Mutating a nanobody against bacterial riboflavin kinase

The target is a bacterial riboflavin kinase: MKFSAHVISGTGKGKKLGFPTLNLEMSEVPEIEEGVYSCFARLGKGGIRVPAVMHFGSRPTLGTEPSCEVHILDHKIALPPQYLTVELADKIRDIRDFGTSEKLAEQLGKDTEAARAMLCVSC

The starting nanobody, numbered sequentially along its chain, is: QVQLQESGGGLVQAGGSLRLSCAASGSSFRILEMGWYRQAPGKEREFVAGINLVGTTKYADSVKGRFTISRDNAKNTVYLQMNSLKPEDTAVYYCAVRDNSYLGGLRFSEGSFQYWGQGTQVTVSS

In silico complex, binder last:
């Protein structure tokens, strides 16, 4: 499944946990189950295709409203693009409350490692 | 080619338990998803349980609460603990796996398994 959505301002909470994200306009995200997904993201028009993790739904541990957030793996983004094209690959897990922000950050690290395996980054 | 070796099937009385195992070997790629399907005589093959690389599980409604899937990533082995067995659970049980060798296809759909075992018979007598 492939879709495009505009990048919008977010809360910055992922960045504080060491996992900066690009927030997507929710109205442009297709009707899919909430969850955490491995995906590829294309950064704007004509941009390169990079591995990523997409979080679609709330973050109960942080008490946030539902959002769609994409964390780019192994690349630094100096200037956020106007939009992303997302190619969904595999569902990693359901949305969960981890109790503390420290446990959430630990799980985000595991999600990143799972995504690298699912996307065959080192193939 | 990935080779799957199933074990643990057999004959058991209703209310009993069995534990199925399936070891995957021969893959140059990481095993992402492992699962179990079953086929009773005269019926279509149906999904029983699945588990992904990080331990996220899925169960068919007919087995939820009675069956438990688990995996050992170091051994590339999946297990199905089947408790409170009923005659309706009688079937050939098939192990199935998917590795990360395919990057260009639609992988969002459930049940896209590449490799299948030969099956092991489970018979539950009343």
């Amino acid at each position: 499944m492939k879709f495009s959505a505009h990048v919008i301002s977010g809360t910055g909470k992922g960045k504080k946990l060491g996992f900066p994200t690009l927030n997507l306009e929710m109205s442009e995200v297709p009707e899919i189950e909430e969850g955490v997904y491995s995906c590829f993201a294309r950064l704007g028009k004509g941009g390169i295709r990079v591995p990523a993790v997409m979080h679609f739904g709330s973050r109960p541990t942080l008490g946030t409203e539902p959002s769609c957030e994409v964390h780019i793996l192994d690349h630094k983004i100096a200037l956020p693009p106007q939009y992303l094209t997302v190619e969904l690959a595999d569902k990693i897990r359901d949305i969960r409350d981890f109790g503390t922000s420290e446990k959430l950050a630990e799980q985000l690290g595991k999600d990143t490692e799972a995504a690298r395996a699912m996307l065959c980054v080192s193939c | 080619q990935v080779q799957l070796q199933e074990s643990g099937g057999g004959l058991v009385q209703a209310g009993g338990s069995l534990r199925l195992s399936c070891a995957a070997s021969g893959s140059s790629f990481r095993i992402l998803e492992m699962g179990w399907y079953r086929q009773a005589p005269g019926k279509e093959r149906e999904f029983v349980a699945g588990i992904n690389l990080v331990g996220t599980t899925k169960y068919a409604d007919s087995v939820k609460g009675r069956f438990t899937i688990s995996r050992d990533n170091a051994k590339n082995t999946v297990y199905l603990q089947m408790n409170s067995l009923k005659p309706e659970d009688t079937a050939v049980y098939y192990c199935a796996v998917r590795d990360n060798s395919y990057l260009g296809g639609l992988r969002f759909s459930e049940g896209s398994f590449q490799y299948w075992g030969q099956g092991t018979q489970v018979t539950v007598s009343s």

All structures and outcomes here are a model's predictions, and none has been measured.

Trial 1. L103I changes a leucine in the binder's CDR3 loop that rests on target Cys120. The mutation is predicted to be harmful. The model finds no reliable binding pose, perhaps because branching nearer the backbone fits poorly in this arrangement. The starting design remains the parent, the best design so far.

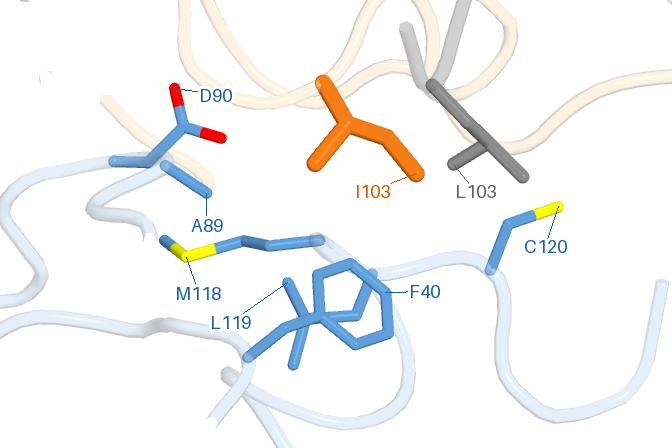
L103I near target Phe40, Ala89 and Cys120, with the old side chain gray, the new one orange and target residues blue. These views use one predicted model apiece and draw its polar contacts as dashes; the text counts only contacts that most of the models share.

Trial 2. K58W puts tryptophan in place of a CDR2 lysine that has no steady contact with the target. Predicted affinity decreases. The variant cannot be placed with confidence, and the parent's contacts do not explain why.

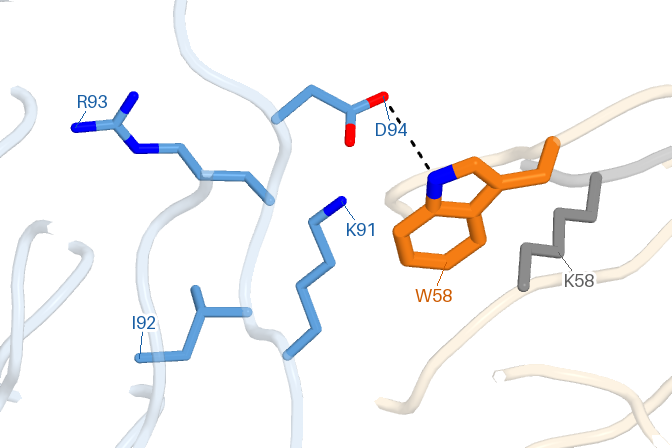
K58W beside target residues Lys91 to Asp94.

Trial 3. L53F enlarges a CDR2 leucine that only grazes target Ala117. By the model, this variant is less likely to bind. No clear pose emerges, and the rigid ring may be harder to accommodate than leucine.

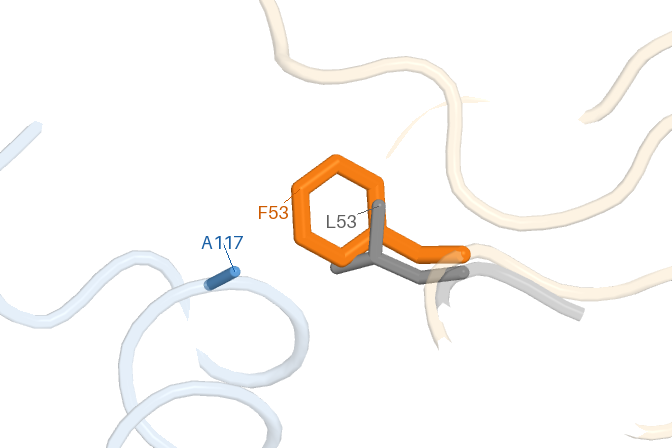
L53F next to target Ala117.

Trial 4. F108P replaces the CDR3 phenylalanine lying against target Tyr37 and Leu88. Predicted binding is weaker, with no dependable pose. Proline removes the aromatic surface and restricts the backbone, and either change could unsettle this hydrophobic contact.

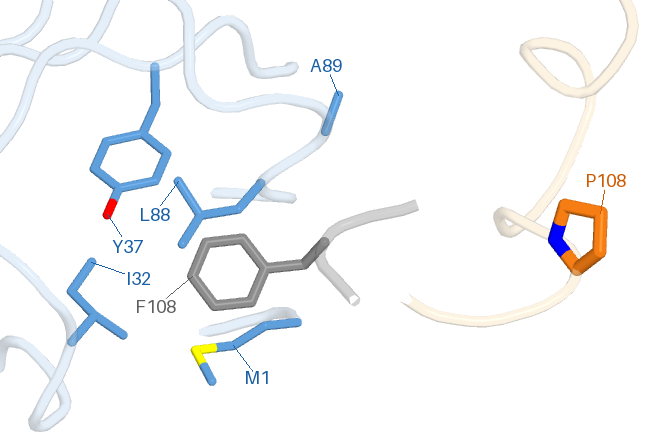
F108P with target Met1, Tyr37 and Leu88.

Trial 5. N100L alters a CDR3 asparagine that hydrogen bonds to the target's Ala117 backbone and touches its Cys120. Predicted affinity falls, and the pose becomes uncertain. A hydrophobic side chain may be a poor neighbor for the polar backbone here.

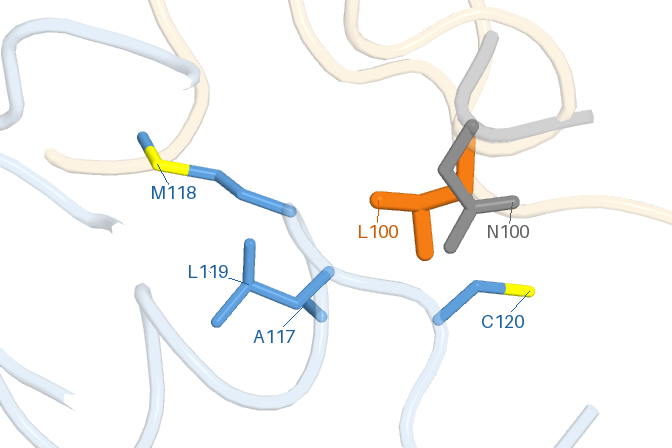
N100L alongside target residues Ala117 to Cys120.

Trial 6. F108Y adds a hydroxyl to the binder ring that meets target Tyr37 and Leu88. This is predicted to be harmful. The model settles on no pose, possibly because a hydroxyl is costly to bury in a nonpolar patch.

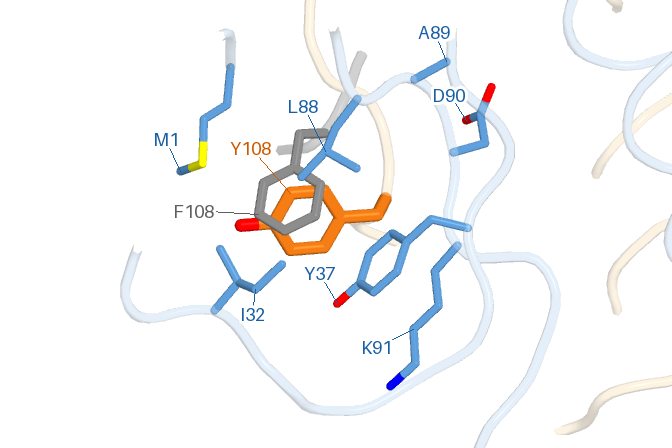
F108Y among target Met1, Ile32, Tyr37 and Leu88.

Trial 7. V54L lengthens a CDR2 valine in contact with target Ile92. Predicted binding weakens, so the starting design is still the parent. There is no trustworthy pose to inspect, but the site may lack room for leucine.

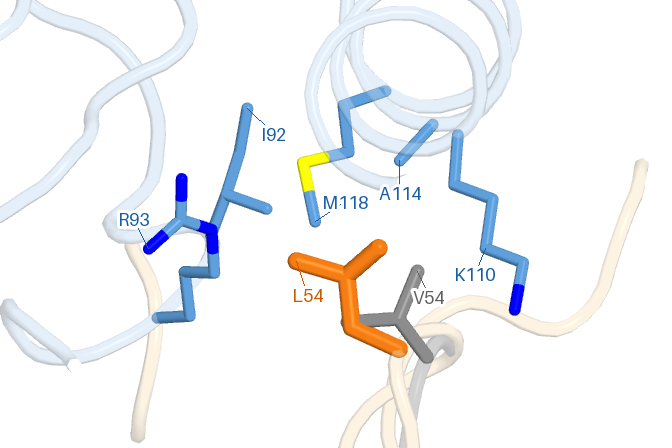
V54L near target Ile92, Ala114 and Met118.

Trial 8. E33R+L103I reverses the charge of a CDR1 glutamate with no steady target contact, and again changes the leucine on target Cys120. Predicted affinity increases greatly, and this variant becomes the parent. In a shifted pose, binder Arg33 forms a salt bridge with target Asp90, while Ile103 lies on target Phe40, Glu87 and Ala89. Binder Arg30 and Leu53 gain contacts around target Ala117, as binder Val54 and Asn100 lose their earlier ones. Since L103I alone was unfavorable, Arg33 makes the difference, probably by offering acidic Asp90 a positive partner in place of a negative one. Whether isoleucine beats leucine in this pose is untested.

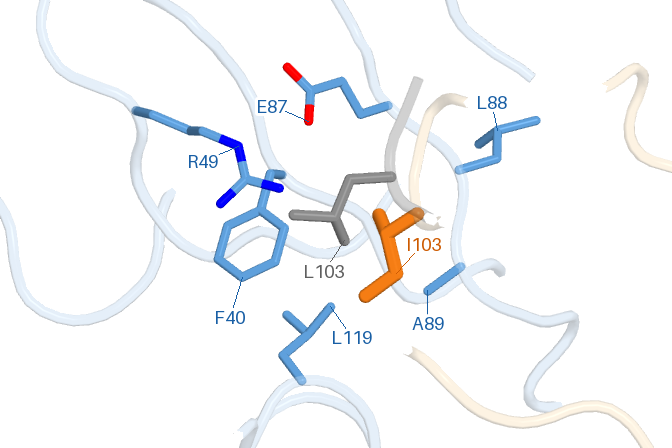
L103I with target Phe40, Glu87 and Ala89.

Trial 9. L32M+R107Q changes a CDR1 leucine touching target Asp90 and Met118, and a CDR3 arginine that brushes target Met1. Predicted binding is much weaker. Met32 meets target Ala89 and Asp90 but leaves Met118, and Gln107 holds no contact. Binder Arg98 loses its salt bridge to Asp90, and binder Phe108 leaves Met1. These losses may explain the drop, though neither mutation can be singled out.

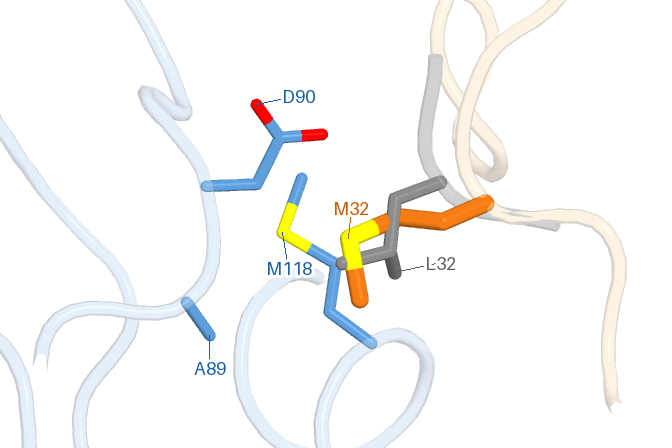
L32M beside target Ala89, Asp90 and Met118.

Trial 10. Y102N shrinks a CDR3 tyrosine that makes no lasting target contact. The mutation is predicted to be helpful and joins the parent. Asn102 is no more engaged than the tyrosine, although binder Asn52 now reaches target Met118. The benefit may be indirect, perhaps through loop shape.

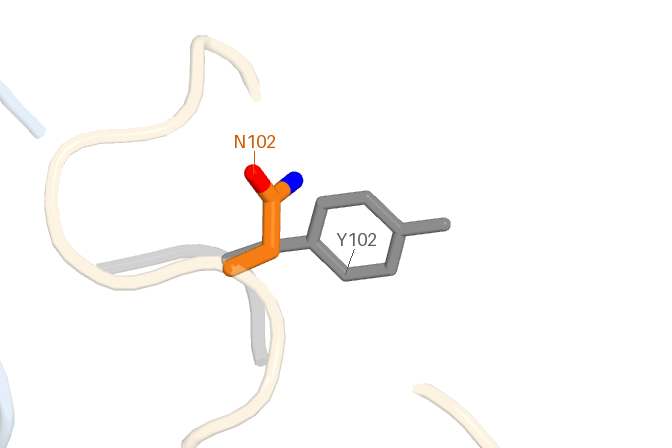
Y102N, with no target residue near enough to show.

Trial 11. L53F returns, now that the binder's leucine sits against target Ala117 and Met118. Predicted affinity decreases. Phe53 keeps both partners, but binder Phe108 loses target Leu88. The extra bulk may disturb how the rest of the nanobody is seated.

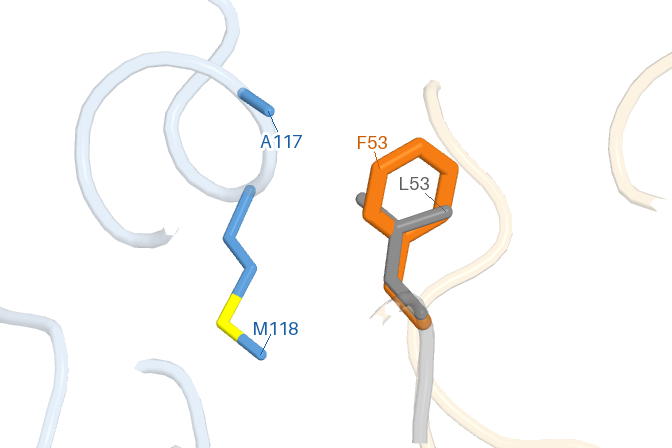
L53F with target Ala117 and Met118.

Trial 12. R33K+R98D changes two binder arginines. Arg33 pairs with target Asp90 and bonds to the target's Lys91 backbone, while Arg98 bonds to its Ala89 backbone. The model finds the variant far less likely to bind and gives no convincing pose. Asp98 could repel Asp90, and lysine lacks arginine's broad hydrogen-bonding group, but the effects cannot be separated.

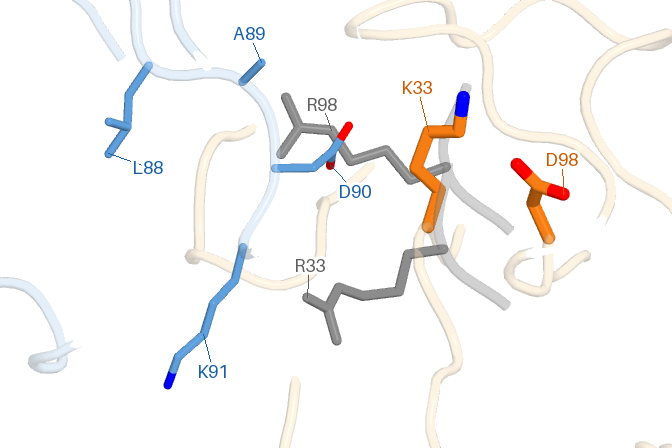
R33K+R98D near target residues Leu88 to Lys91.

Trial 13. R33T+F108Y replaces the same Arg33, together with the phenylalanine on target Met1, Leu88 and Asp90. Predicted affinity drops sharply. The pose moves, leaving Thr33 only glancing off Asp90 and Tyr108 without a steady partner. Contacts appear elsewhere, but binder Leu32 loses its packing and binder Asn52 its bond to target Ile92. Both the missing charge and the added hydroxyl plausibly contribute.

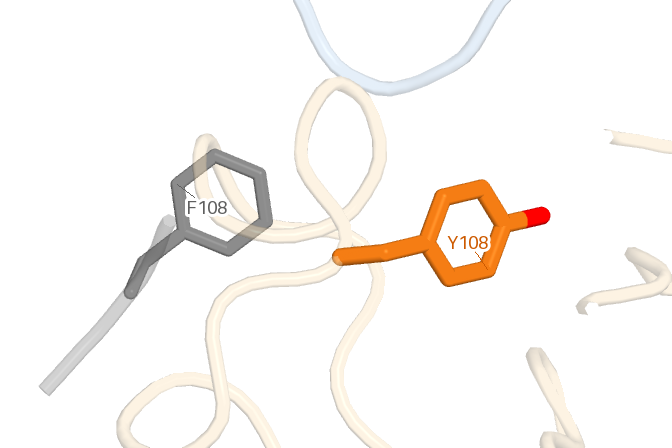
F108Y, with no target residue within drawing range.

Trial 14. G104V gives a side chain to a CDR3 glycine whose backbone hydrogen bonds to that of target Leu88. It is predicted to be very harmful. That bond disappears, and other losses include binder Ile103's contact with target Glu87. Glycine probably allows a close approach or a backbone shape that valine cannot match.

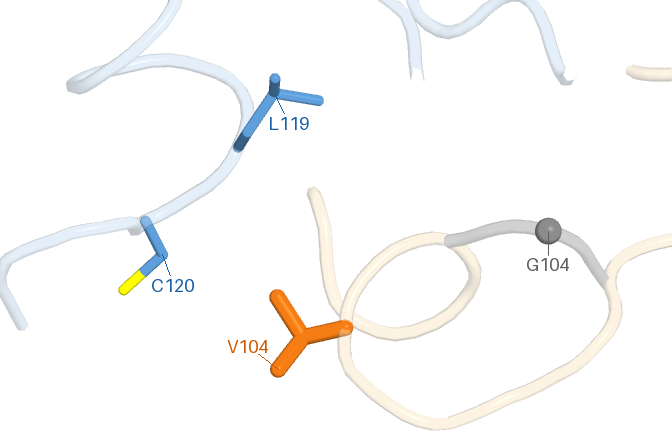
G104V near target Leu119 and Cys120.

Trial 15. E110D shortens a CDR3 glutamate that touches target Lys91 and lies near the target's like-charged Glu33. The change is predicted to be harmless but brings no clear gain, so the parent stays. Asp110 has no steady target contact, and lost packing may be balanced by reduced repulsion.

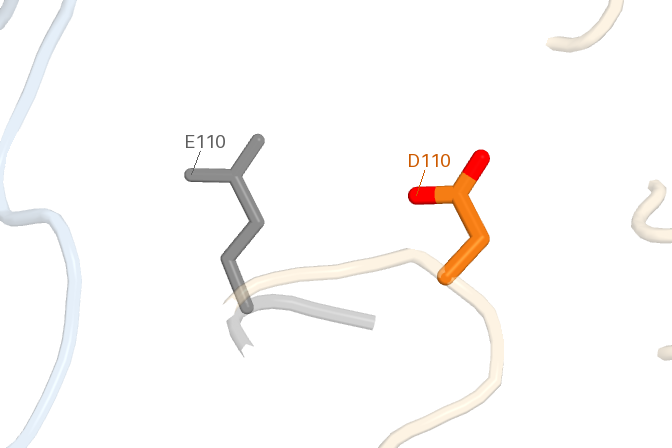
E110D, with no target residue close enough to appear.

Trial 16. K58W+N100D replaces a binder lysine now salt-bridged to target Glu33 and an asparagine bonded to the target's Met118 backbone. Predicted binding is stronger, and both mutations enter the parent. Trp58 spreads over target Lys91, Ile92, Arg93 and Asp94 and hydrogen bonds to Asp94, while Asp100 has no steady partner. Binder Arg30 and Gly104 gain bonds to the target backbone, though binder Leu32 leaves Asp90. The broad indole ring is a plausible source of the gain, but it is not isolated here. Its opposite result in trial 2 suggests that it needs the shifted pose or Asp100.

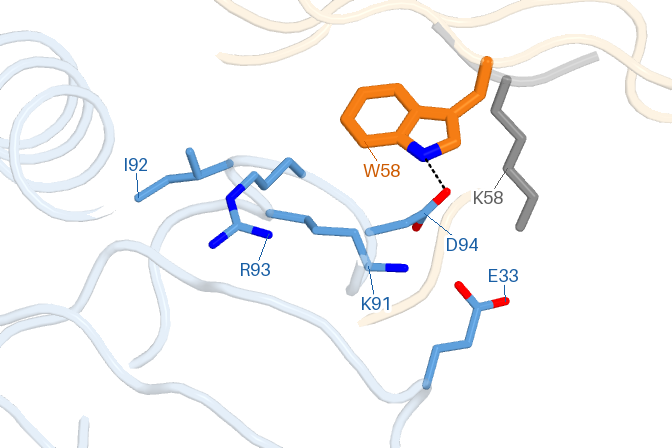
K58W with target Glu33 and Lys91 to Asp94.

Trial 17. R30N+G104S changes a CDR1 arginine that bonds to the target backbone at Ala117 and Met118 and touches Cys120, plus the glycine paired with the target backbone at Met1, Lys2 and Leu88. Predicted affinity decreases greatly, and no reliable pose remains. Asparagine may be too short, and serine may crowd the backbone pairing, so either could be responsible.

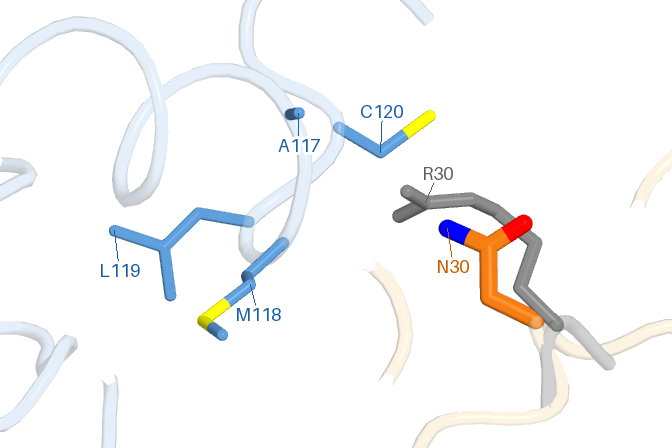
R30N beside target residues Ala117 to Cys120.

Trial 18. W58R+R107L replaces the tryptophan covering target Lys91 to Asp94 and a binder arginine with no steady contact. Predicted binding is far weaker, and the parent is kept. The pose shifts, with Arg58 pairing with target Glu33 and Leu107 resting on target Asp90 and Lys91. Binder Leu32 and Asn52 leave target Met118, and Asn52 loses its bond to target Ile92. The new contacts apparently cannot make up for those lost, though each mutation's share is unknown.

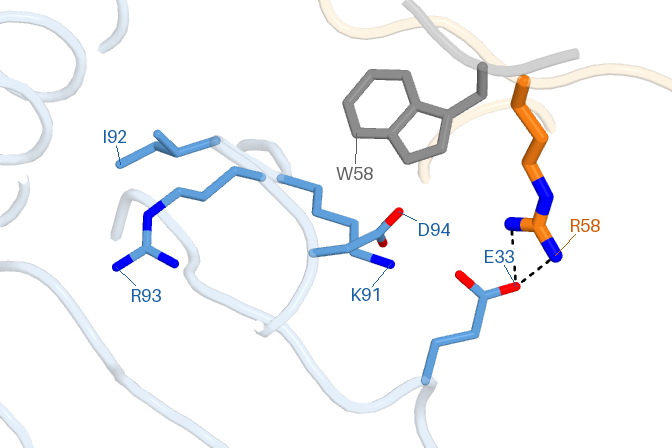
W58R with target Glu33 and Lys91 to Asp94.

The best design overall carries E33R+K58W+N100D+Y102N+L103I. Its interface is modelled with confidence, and its predicted binding is far stronger than that of the start.

Its sequence is: QVQLQESGGGLVQAGGSLRLSCAASGSSFRILRMGWYRQAPGKEREFVAGINLVGTTWYADSVKGRFTISRDNAKNTVYLQMNSLKPEDTAVYYCAVRDDSNIGGLRFSEGSFQYWGQGTQVTVSS

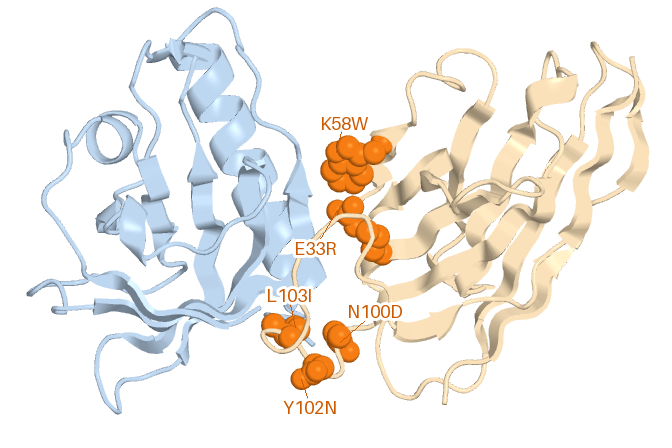
The final complex, with the target pale blue, the binder pale orange and side chains that differ from the start as orange spheres.

The predictions favor a binder built around the target stretch from Glu87 to Asp94. Target Asp90 is best met by arginines at binder positions 33 and 98, and the target backbone at Lys91 and Ile92 by the small polar side chains of binder Asn52 and Thr56. In this pose, a tryptophan at 58 covers target Lys91 to Asp94, an aliphatic residue at 103 fits against target Phe40 and Ala89, and phenylalanine at 108 suits target Tyr37 and Leu88. Glycine at 104 lets the two backbones pair. Around target Ala114 to Cys120, the model favors a long arginine at binder position 30 and modest aliphatic side chains at 32, 53 and 54.

The predictions argue against extra bulk at binder positions 53 and 54, a side chain at 104, proline or tyrosine at 108 and, in the starting pose, leucine at 100. Paired mutations also caution against an acid near target Asp90 and against giving up binder Arg30, Leu32, Arg33 or Trp58. Some preferences depend on context, since L103I and K58W are each predicted to be harmful in the starting design, yet both belong to the final one.